The target is an acyl carrier protein from Pseudonocardiaceae, possibly one domain of a longer protein.

Target sequence: MTRMEHQETGTRVLELVQDFVTTADPDRTGPVPATATLDELGVDSLAFVDLLSLVERELGVEVPDEALPRIATVQDLVDHISSSPERDGTS

Starting binder, a nanobody: EVQLVESGGGVVQPGGSLRLSCVASRITVSDNNMAWYRQTPGNQRDWLATIYSSGVLLYADSVKGRFTVSRDNAKNTVYLQMNSLRPEDTALYYCRDVSNNYWGQGTLVTVSS

The two are predicted to dock like this:
């Protein structure tokens, strides 16, 4: 049951990012490329904090501060959130 | 068909308050990410605030502390409470279902002494 939601976590992250980016730029109605950098999408440092807060609150996850420098593209964020079995700190 | 109908706009003096409403039909506001925007002539629409289906709230820096987004799920309505209004808040205000990209027709807010 929760495995179905876990398997869909990457899809949920993409949807949140898509909504966040198209919210900020309503004239952008096409798909956000996963290879795009957050800078290319207009997500500056302040917006990135908001995006992370959104993702963490929506998905019940935590993104450690140490991971932030490695998150430059949409795909980096998706990969970080969707790939780690220890993402919530349990072992 | 989906409709989003904004209301509550009007003329108000600087420092005043207004509450905008966005009544939705054919979608459920609590199932969707709903947002408020404003637009002045000759400019792009500026995002102001979003209420996500989960209840998470986000605000543009320009309106934090002055504007509050909320919803009443029983009335299928999203609200924008605007306080401490300034002349630069004069604009056409739109509600949007961001998840499905539906827009309302807008309600005009004029802040003038």
């Amino acid at each position: 049951m929760t495995r179905m939601e876990h398997q869909e976590t990457g899809t949920r992250v993409l949807e949140l990012v898509q909504d966040f980016v198209t919210t900020a730029d309503p004239d952008r109605t096409g798909p956000v490329p996963a290879t795009a950098t957050l800078d290319e999408l207009g997500v500056d440092s302040l917006a990135f904090v908001d995006l992370l807060s959104l993702v963490e609150r929506e998905l019940g996850v935590e993104v450690p501060d140490e991971a932030l420098p490695r998150i430059a593209t949409v795909q980096d964020l998706v990969d970080h959130i969707s790939s780690s079995p220890e993402r919530d700190g349990t072992s | 068909e989906v409709q989003l109908v904004e209301s509550g706009g009007g003329v108000v003096q600087p420092g005043g308050s207004l509450r905008l409403s966005c009544v939705a039909s054919r979608i459920t506001v609590s199932d969707n990410n709903m947002a408020w925007y404003r637009q002045t002539p000759g400019n792009q629409r500026d995002w102001l605030a979003t209420i996500y289906s989960s209840g998470v709230l986000l605000y543009a820096d320009s309106v934090k502390g002055r504007f509050t987004v909320s919803r009443d799920n029983a009335k299928n309505t999203v609200y924008l409470q605007m306080n401490s209004l300034r002349p630069e808040d004069t604009a056409l205000y739109y509600c949007r279902d961001v998840s499905n990209n539906y827009w309302g027709q807008g309600t005009l807010v004029t802040v003038s002494s």

Every structure and every binding outcome described here is computed; none has been measured.

## Round 1: N101S

The first swap replaces Asn101 with Ser in CDR3, the binder's third variable loop, and computed binding stays about the same. The starting design remains the incumbent. (Residues are numbered straight along each chain, not by an antibody scheme.) Asn101 has no lasting contact with the target, and neither does Ser101. Exchanging one small polar side chain for another probably matters little where nothing is being touched.

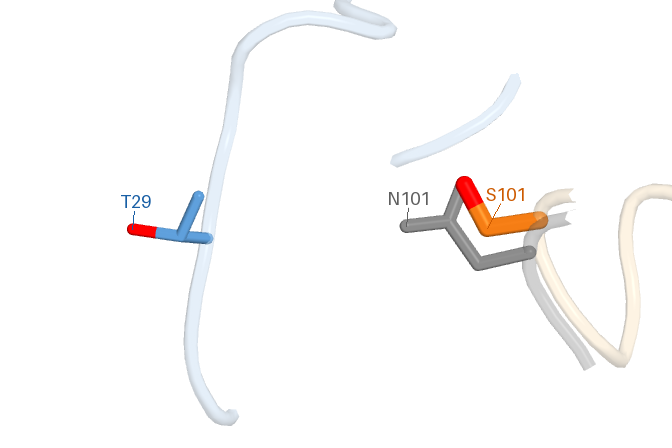
N101S, with the old side chain in gray, the new one in orange and the target's Thr29 in blue. Here and below, any dashes link polar atoms that lie close in one sampled model; some don't hold up in repeat predictions, and the text doesn't count them.

## Round 2: V56N

In CDR2, Val56 becomes Asn, and the variant ranks far lower than the incumbent, which stays in place. Val56 sits against the target's Leu54, Arg57 and Glu58. With Asn56 the model cannot settle on a trustworthy arrangement, so there are no new contacts to compare. Asn is close to Val in size but polar, which suggests that this spot beside Leu54 prefers a nonpolar side chain.

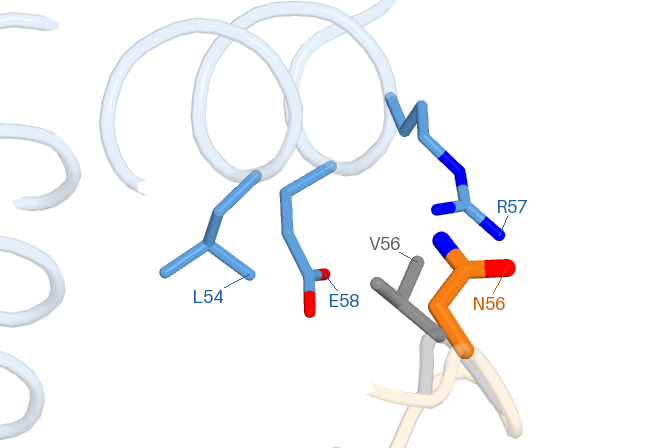
V56N, laid onto the earlier design's pose, near the target's Leu54, Arg57 and Glu58.

## Round 3: N33T

This swap puts Thr in place of Asn33 in CDR1, and the design is predicted to bind more tightly. It becomes the incumbent. Asn33 hydrogen-bonds to the target's Asp19; Thr33 keeps that bond and also rests against the same residue. Elsewhere, the binder's Val98 gains contact with the target's Thr22. Thr may suit the site because it pairs a polar hydroxyl with a small nonpolar methyl group.

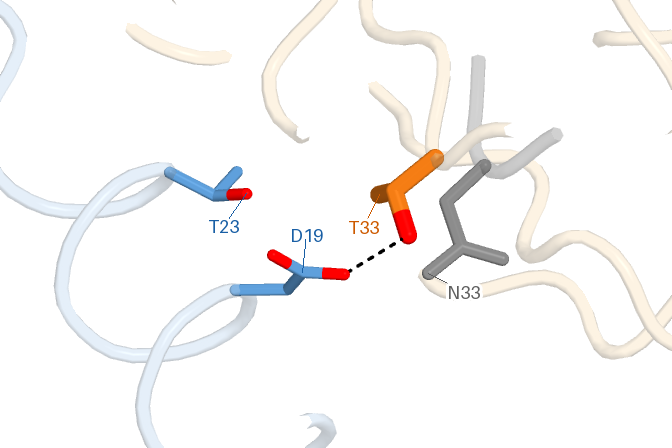
N33T, with the target's Asp19 and Thr23.

## Round 4: V98R

Val98 in CDR3 is exchanged for Arg, and the modelled interface deteriorates badly. The Thr33 design stays the incumbent. There, Val98 lies against the target's Asp19 and Thr22. The Arg98 variant yields no dependable pose. Arg could in principle pair with the negative charge of Asp19, but any such attraction does not rescue the prediction; the likelier problem is a long, charged side chain where a compact, nonpolar one had fitted.

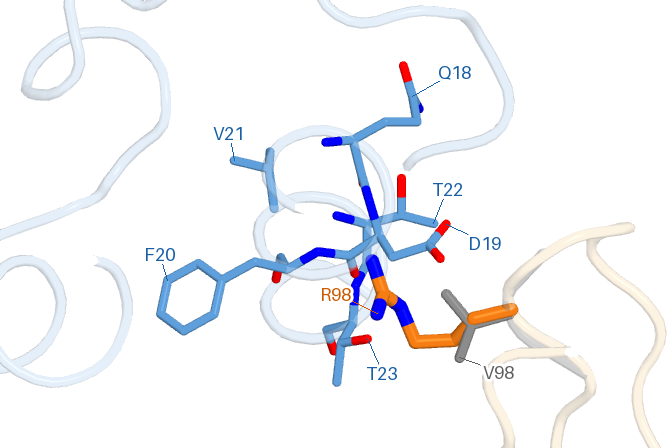
V98R, laid onto the earlier design's pose, near the target's Asp19, Thr22 and neighboring residues.

## Round 5: L58N

Here Leu58, in CDR2, turns into Asn. The calculation disfavors the change, and the incumbent holds. Leu58 packs against two nonpolar target residues, Phe20 and Leu54. Asn58 makes only faint contact with Phe20 and Asp50, and Leu54 is no longer touched. The likely cost is greasy contact, since Asn is shorter and polar.

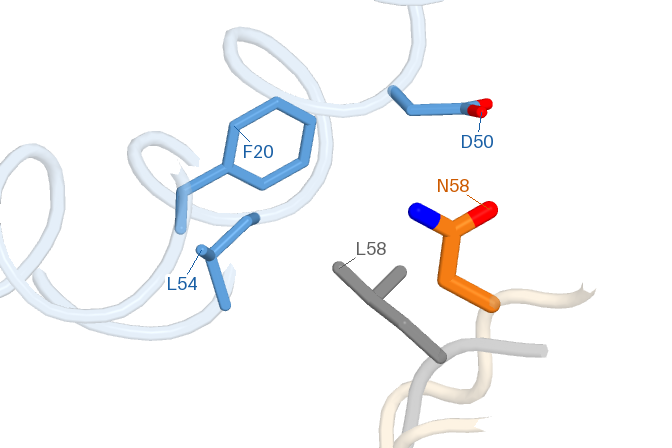
L58N, with the target's Phe20, Asp50 and Leu54.

## Round 6: Y52F

Tyr52, also in CDR2, becomes Phe, a swap that removes one hydroxyl group and keeps the aromatic ring. The variant is predicted to bind more weakly and is not carried forward. Both side chains pack on the target's Leu54, so the listed contacts don't explain the loss. It does hint that the hydroxyl contributes something, though what that is remains unclear.

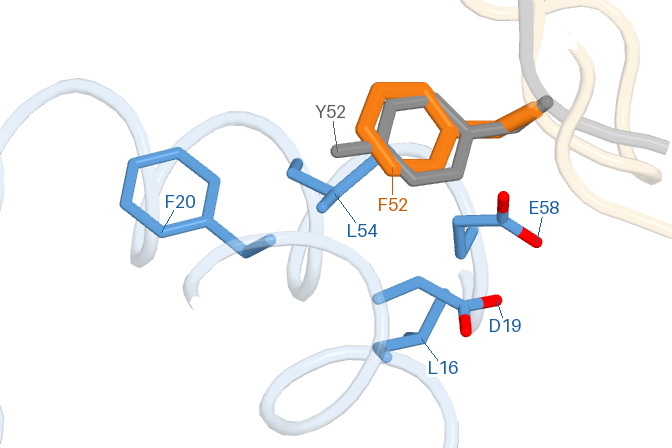
Y52F, near the target's Leu54 and Glu58.

## Round 7: L57T

With Thr replacing Leu57 in CDR2, the design ranks higher and takes over as the incumbent. Leu57 has only marginal contact with the target's Arg57, which happens to share its number. In the new model, the binder's backbone at Thr57 hydrogen-bonds to that Arg. The bond does not come from the Thr side chain itself, so the swap may help by changing how the loop sits. One contact goes the other way: the binder's Val98 no longer touches the target's Thr22.

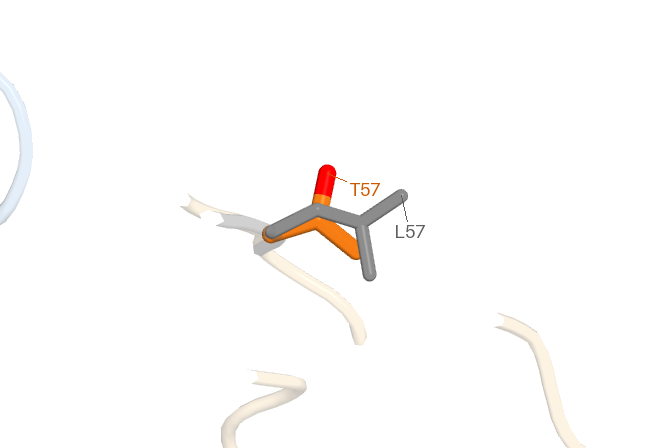
L57T, where no target residue lies close enough to be drawn.

## Round 8: V98G

Val98 is now cut back to Gly, and computed binding goes down sharply. The incumbent is unchanged. In its model, Val98 packs on the target's Asp19 and Thr23; with Gly98, no reliable pose emerges. Gly has no side chain to fill the space, so simply avoiding bulk or charge here does not appear to be enough.

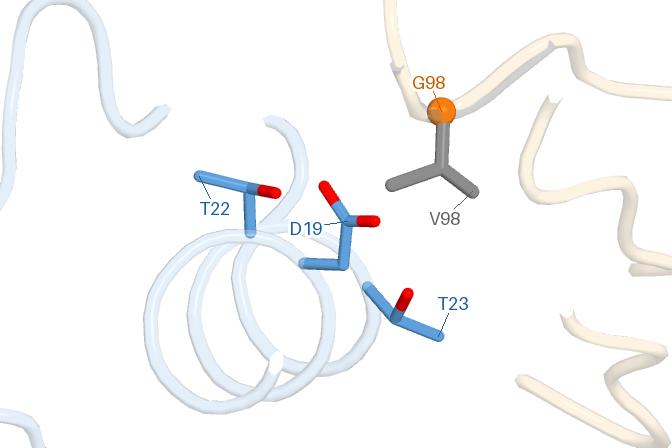
V98G, laid onto the earlier design's pose, near the target's Asp19, Thr22 and Thr23.

## Round 9: R96S

Arg96, in CDR3, gives way to Ser, and the result ranks far below the incumbent, which stays. The Arg96 side chain does two jobs: it hydrogen-bonds to the backbone of the target's Thr22 and lies against Pro26. No confident placement is found for the Ser96 variant. Ser can still form hydrogen bonds, but it is much shorter, and probably cannot cover both contacts.

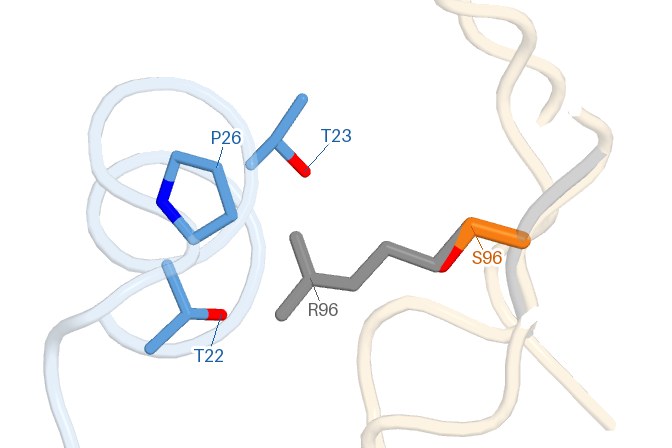
R96S, laid onto the earlier design's pose, near the target's Thr22, Thr23 and Pro26.

## Round 10: V98H

Position 98 is tried with His, and the calculation strongly disfavors it. Val98 stays, and so does the incumbent. The contacts with the target's Asp19 and Thr23 again have no dependable counterpart in the variant. His is larger than Val and more polar. Together with Arg and Gly, it suggests a site that tolerates neither a bigger polar group nor an empty space.

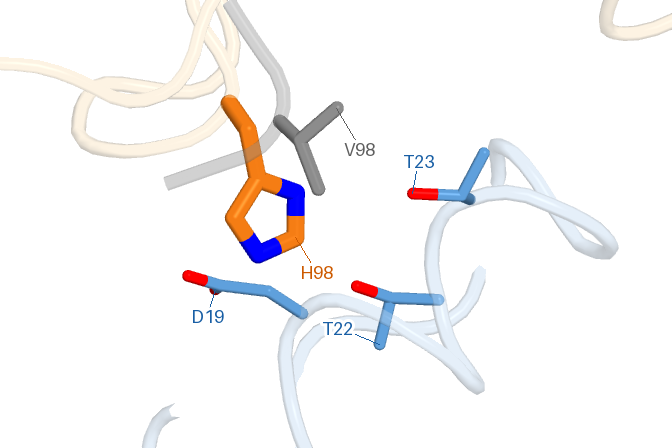
V98H, with the target's Asp19, Thr22 and Thr23.

## Round 11: Y52A

Tyr52 is trimmed to Ala, and the variant is predicted to bind far more weakly. The incumbent keeps its place. Tyr52 packs on the target's Leu54, whereas the Ala52 model gives no pose worth trusting. Ala loses the whole aromatic ring, and with it most of the surface that could cover Leu54.

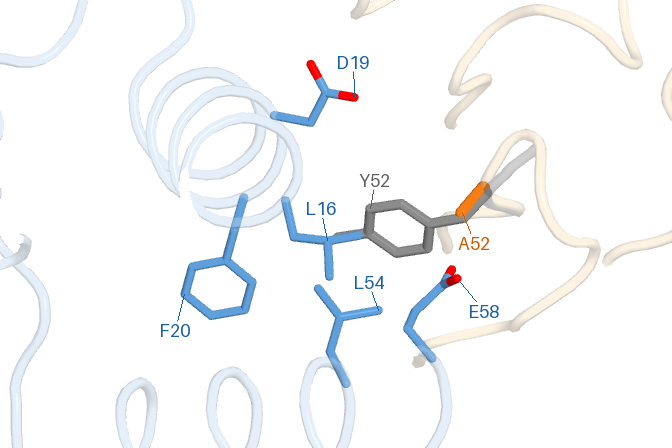
Y52A, laid onto the earlier design's pose, near the target's Leu54 and Glu58.

## Round 12: S54G

Ser54, in CDR2, becomes Gly, and the modelled interface improves; this design is the new incumbent. The Ser54 side chain hydrogen-bonds to the target's Glu58. Gly54 has no side chain to do so, yet the binder's backbone takes over, with hydrogen bonds to Glu58 from positions 54, 55 and 56. Tyr52 now packs on Glu58 as well, while the backbone bond from Thr57 to the target's Arg57 disappears. A plausible reading is that Gly, the smallest residue, lets the loop settle closer to Glu58.

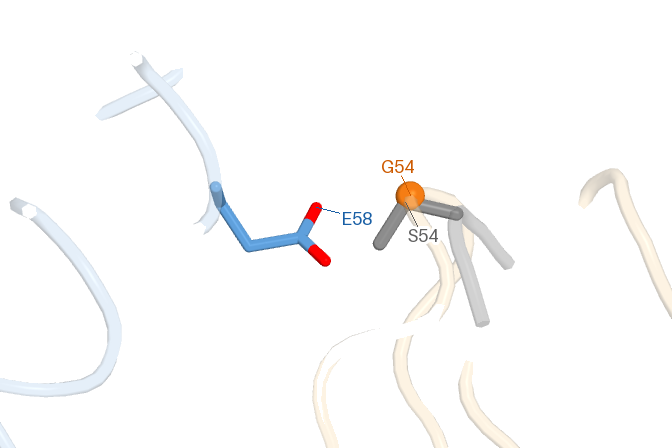
S54G, with the target's Glu58.

## Round 13: R96D

This round swaps Arg96 for Asp, reversing the charge, and the variant ranks far lower. The incumbent stands. Arg96 is still bonded to the backbone of the target's Thr22 and packed on Pro26, and the Asp96 variant gives no convincing pose to replace that. Like Ser, Asp is much shorter than Arg, so lost reach could account for both failures; the negative charge may add to the trouble.

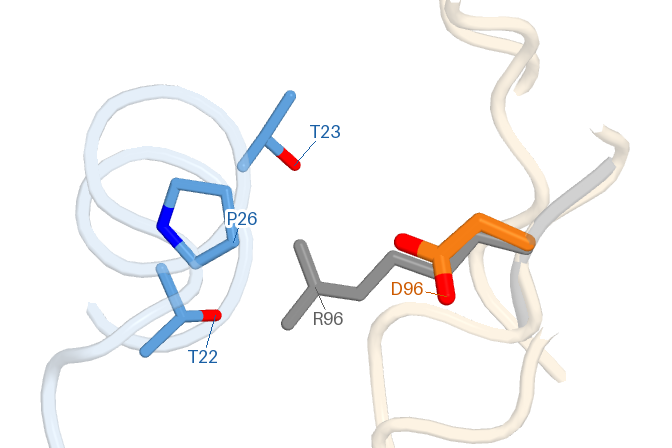
R96D, laid onto the earlier design's pose, near the target's Thr22, Thr23 and Pro26.

## Round 14: T33E

Thr33, itself a product of an earlier round, is replaced by Glu. Computed binding drops steeply, and the incumbent is kept. Thr33 both hydrogen-bonds to and packs on the target's Asp19. Glu33 leaves the model without a confident pose, and the likely reason is simple: two negatively charged side chains repel each other.

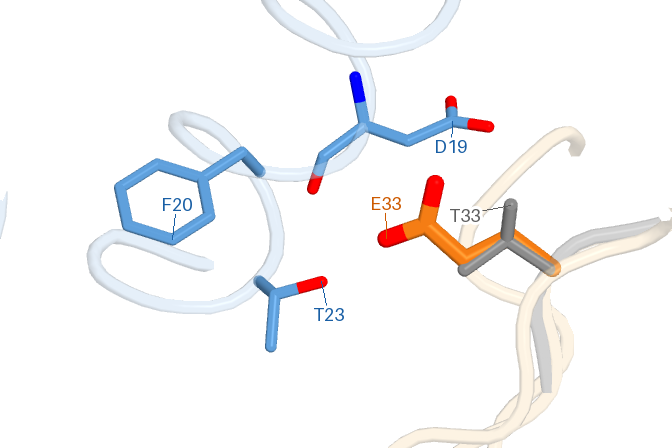
T33E, laid onto the earlier design's pose, near the target's Asp19, Phe20 and Thr23.

## Round 15: Y52M

Met takes the place of Tyr52, and the calculation disfavors it by a wide margin, so the incumbent remains. Yet the listed contacts are identical: both side chains pack on the target's Leu54 and Glu58. They cannot explain so large a drop. Met is nonpolar and fairly long but has no aromatic ring, which may be what is missed.

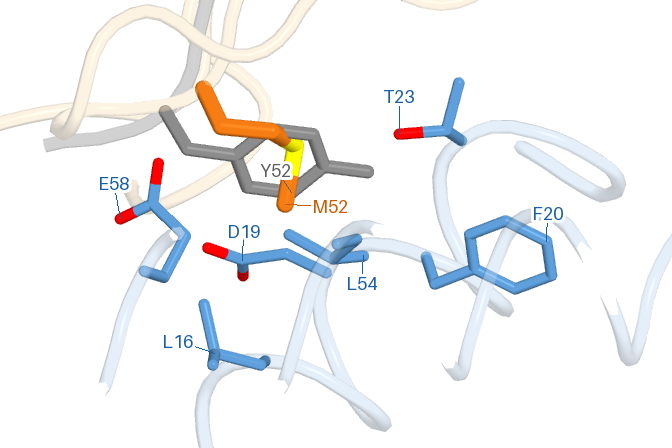
Y52M, near the target's Leu54 and Glu58.

## Round 16: L58Y

Leu58 is enlarged to Tyr, and the predicted interface becomes far worse. The incumbent is retained. Leu58 packs on the target's Phe20 in this model, while the Tyr58 variant has no pose that can be relied on. Two aromatic residues often pair well, but here Tyr may simply be too bulky for the space Leu fills.

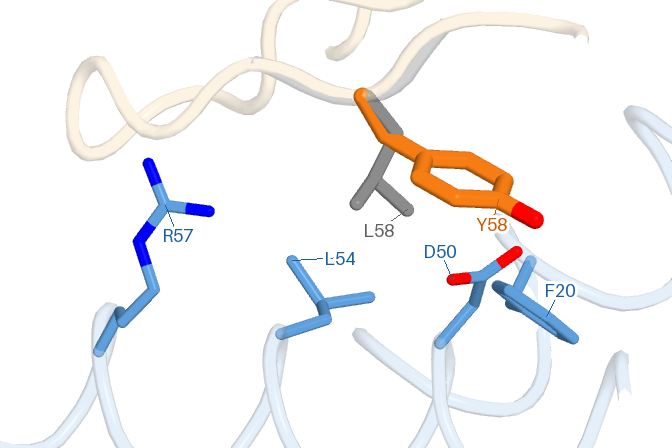
L58Y, laid onto the earlier design's pose, near the target's Phe20, Asp50, Leu54 and Arg57.

## Round 17: Y52L

Tyr52 is changed to Leu, which is predicted to bind much more weakly than the incumbent and is dropped. Tyr52's packing on the target's Leu54 and Glu58 has no trustworthy replacement in the new model. As with Met, a nonpolar side chain without a ring does not appear to stand in for Tyr.

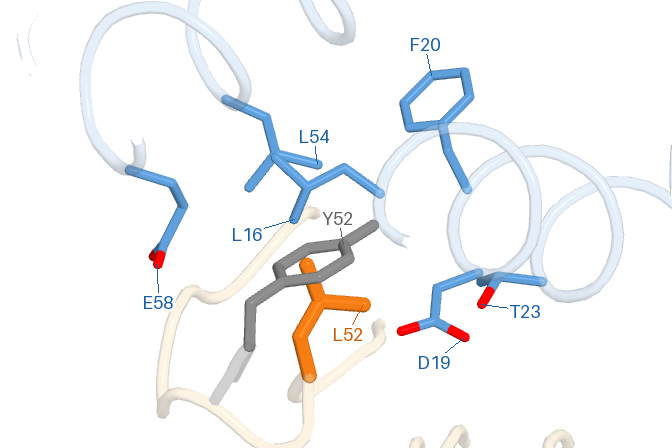
Y52L, near the target's Leu54 and Glu58.

## Round 18: Y52F

Phe returns at position 52, this time on a background that carries Thr33, Thr57 and Gly54. It ranks lower again, and the incumbent stays. Phe52 keeps the packing on the target's Leu54 and Glu58 and even adds Asp19, so the contacts don't account for the result. Still, the drop is smaller than with Ala, Met or Leu, in keeping with a role for the ring and a further one for the hydroxyl.

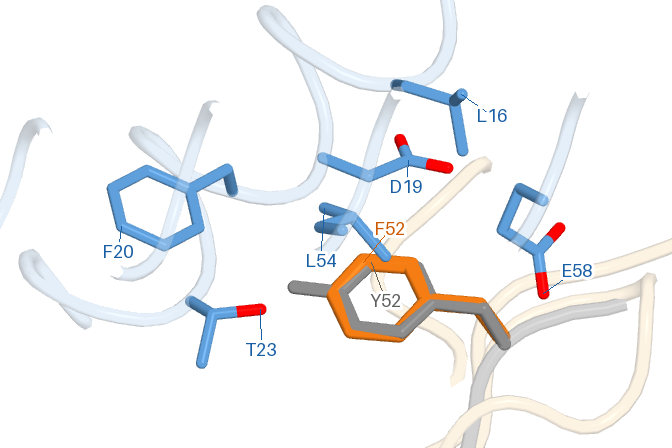
Y52F in the later background, near the target's Asp19, Leu54 and Glu58.

## The final design

The best design carries N33T/L57T/S54G and is predicted to bind far more tightly than the starting one.

Final binder: EVQLVESGGGVVQPGGSLRLSCVASRITVSDNTMAWYRQTPGNQRDWLATIYSGGVTLYADSVKGRFTVSRDNAKNTVYLQMNSLRPEDTALYYCRDVSNNYWGQGTLVTVSS

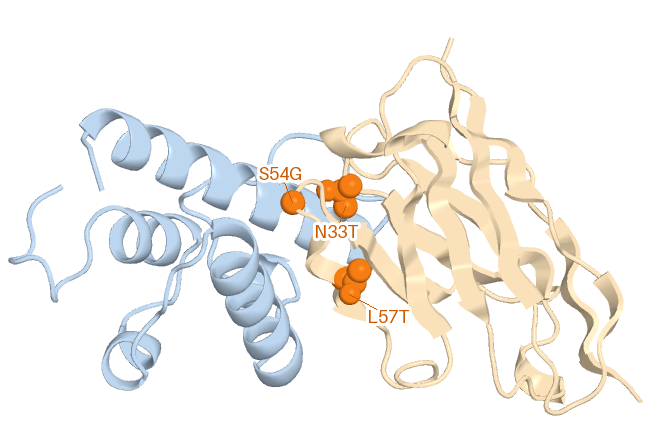
The whole final complex, with the target in pale blue, the binder in pale orange and the changed side chains as orange spheres.

## What this target wants from a binder

The predictions favor a nonpolar core with polar contacts around it. Position 58 does best with Leu against the target's Phe20; Asn is disfavored and Tyr more so. Position 56 favors Val over Asn, the only alternative tried. Position 98 calls for a compact, nonpolar side chain beside Asp19, as Val outranks Arg, His and Gly by a wide margin.

Position 52 favors Tyr. Phe is the mildest loss, and side chains without a ring fare much worse, though contacts alone don't show why.

Among the polar positions, 96 favors Arg, long enough to reach both the backbone of Thr22 and Pro26; Ser and Asp both fail in the model. Position 33, facing Asp19, favors small and uncharged Thr over Asn, and strongly disfavors the negative charge of Glu. Near Glu58, Gly at position 54 is favored, with the binder's backbone supplying the hydrogen bonds. Thr at 57 also helps, for reasons that are less clear, since its backbone bond to Arg57 is later lost without harm to the ranking.

What to avoid, then, is polar replacements in the nonpolar core, negative charge beside Asp19, and shortened side chains at 52 and 96. Position 101 seems free to vary, at least between Asn and Ser. Tyr37, Trp47 and Trp103 also touch the target in the model, but no swap tests them, so their importance remains open.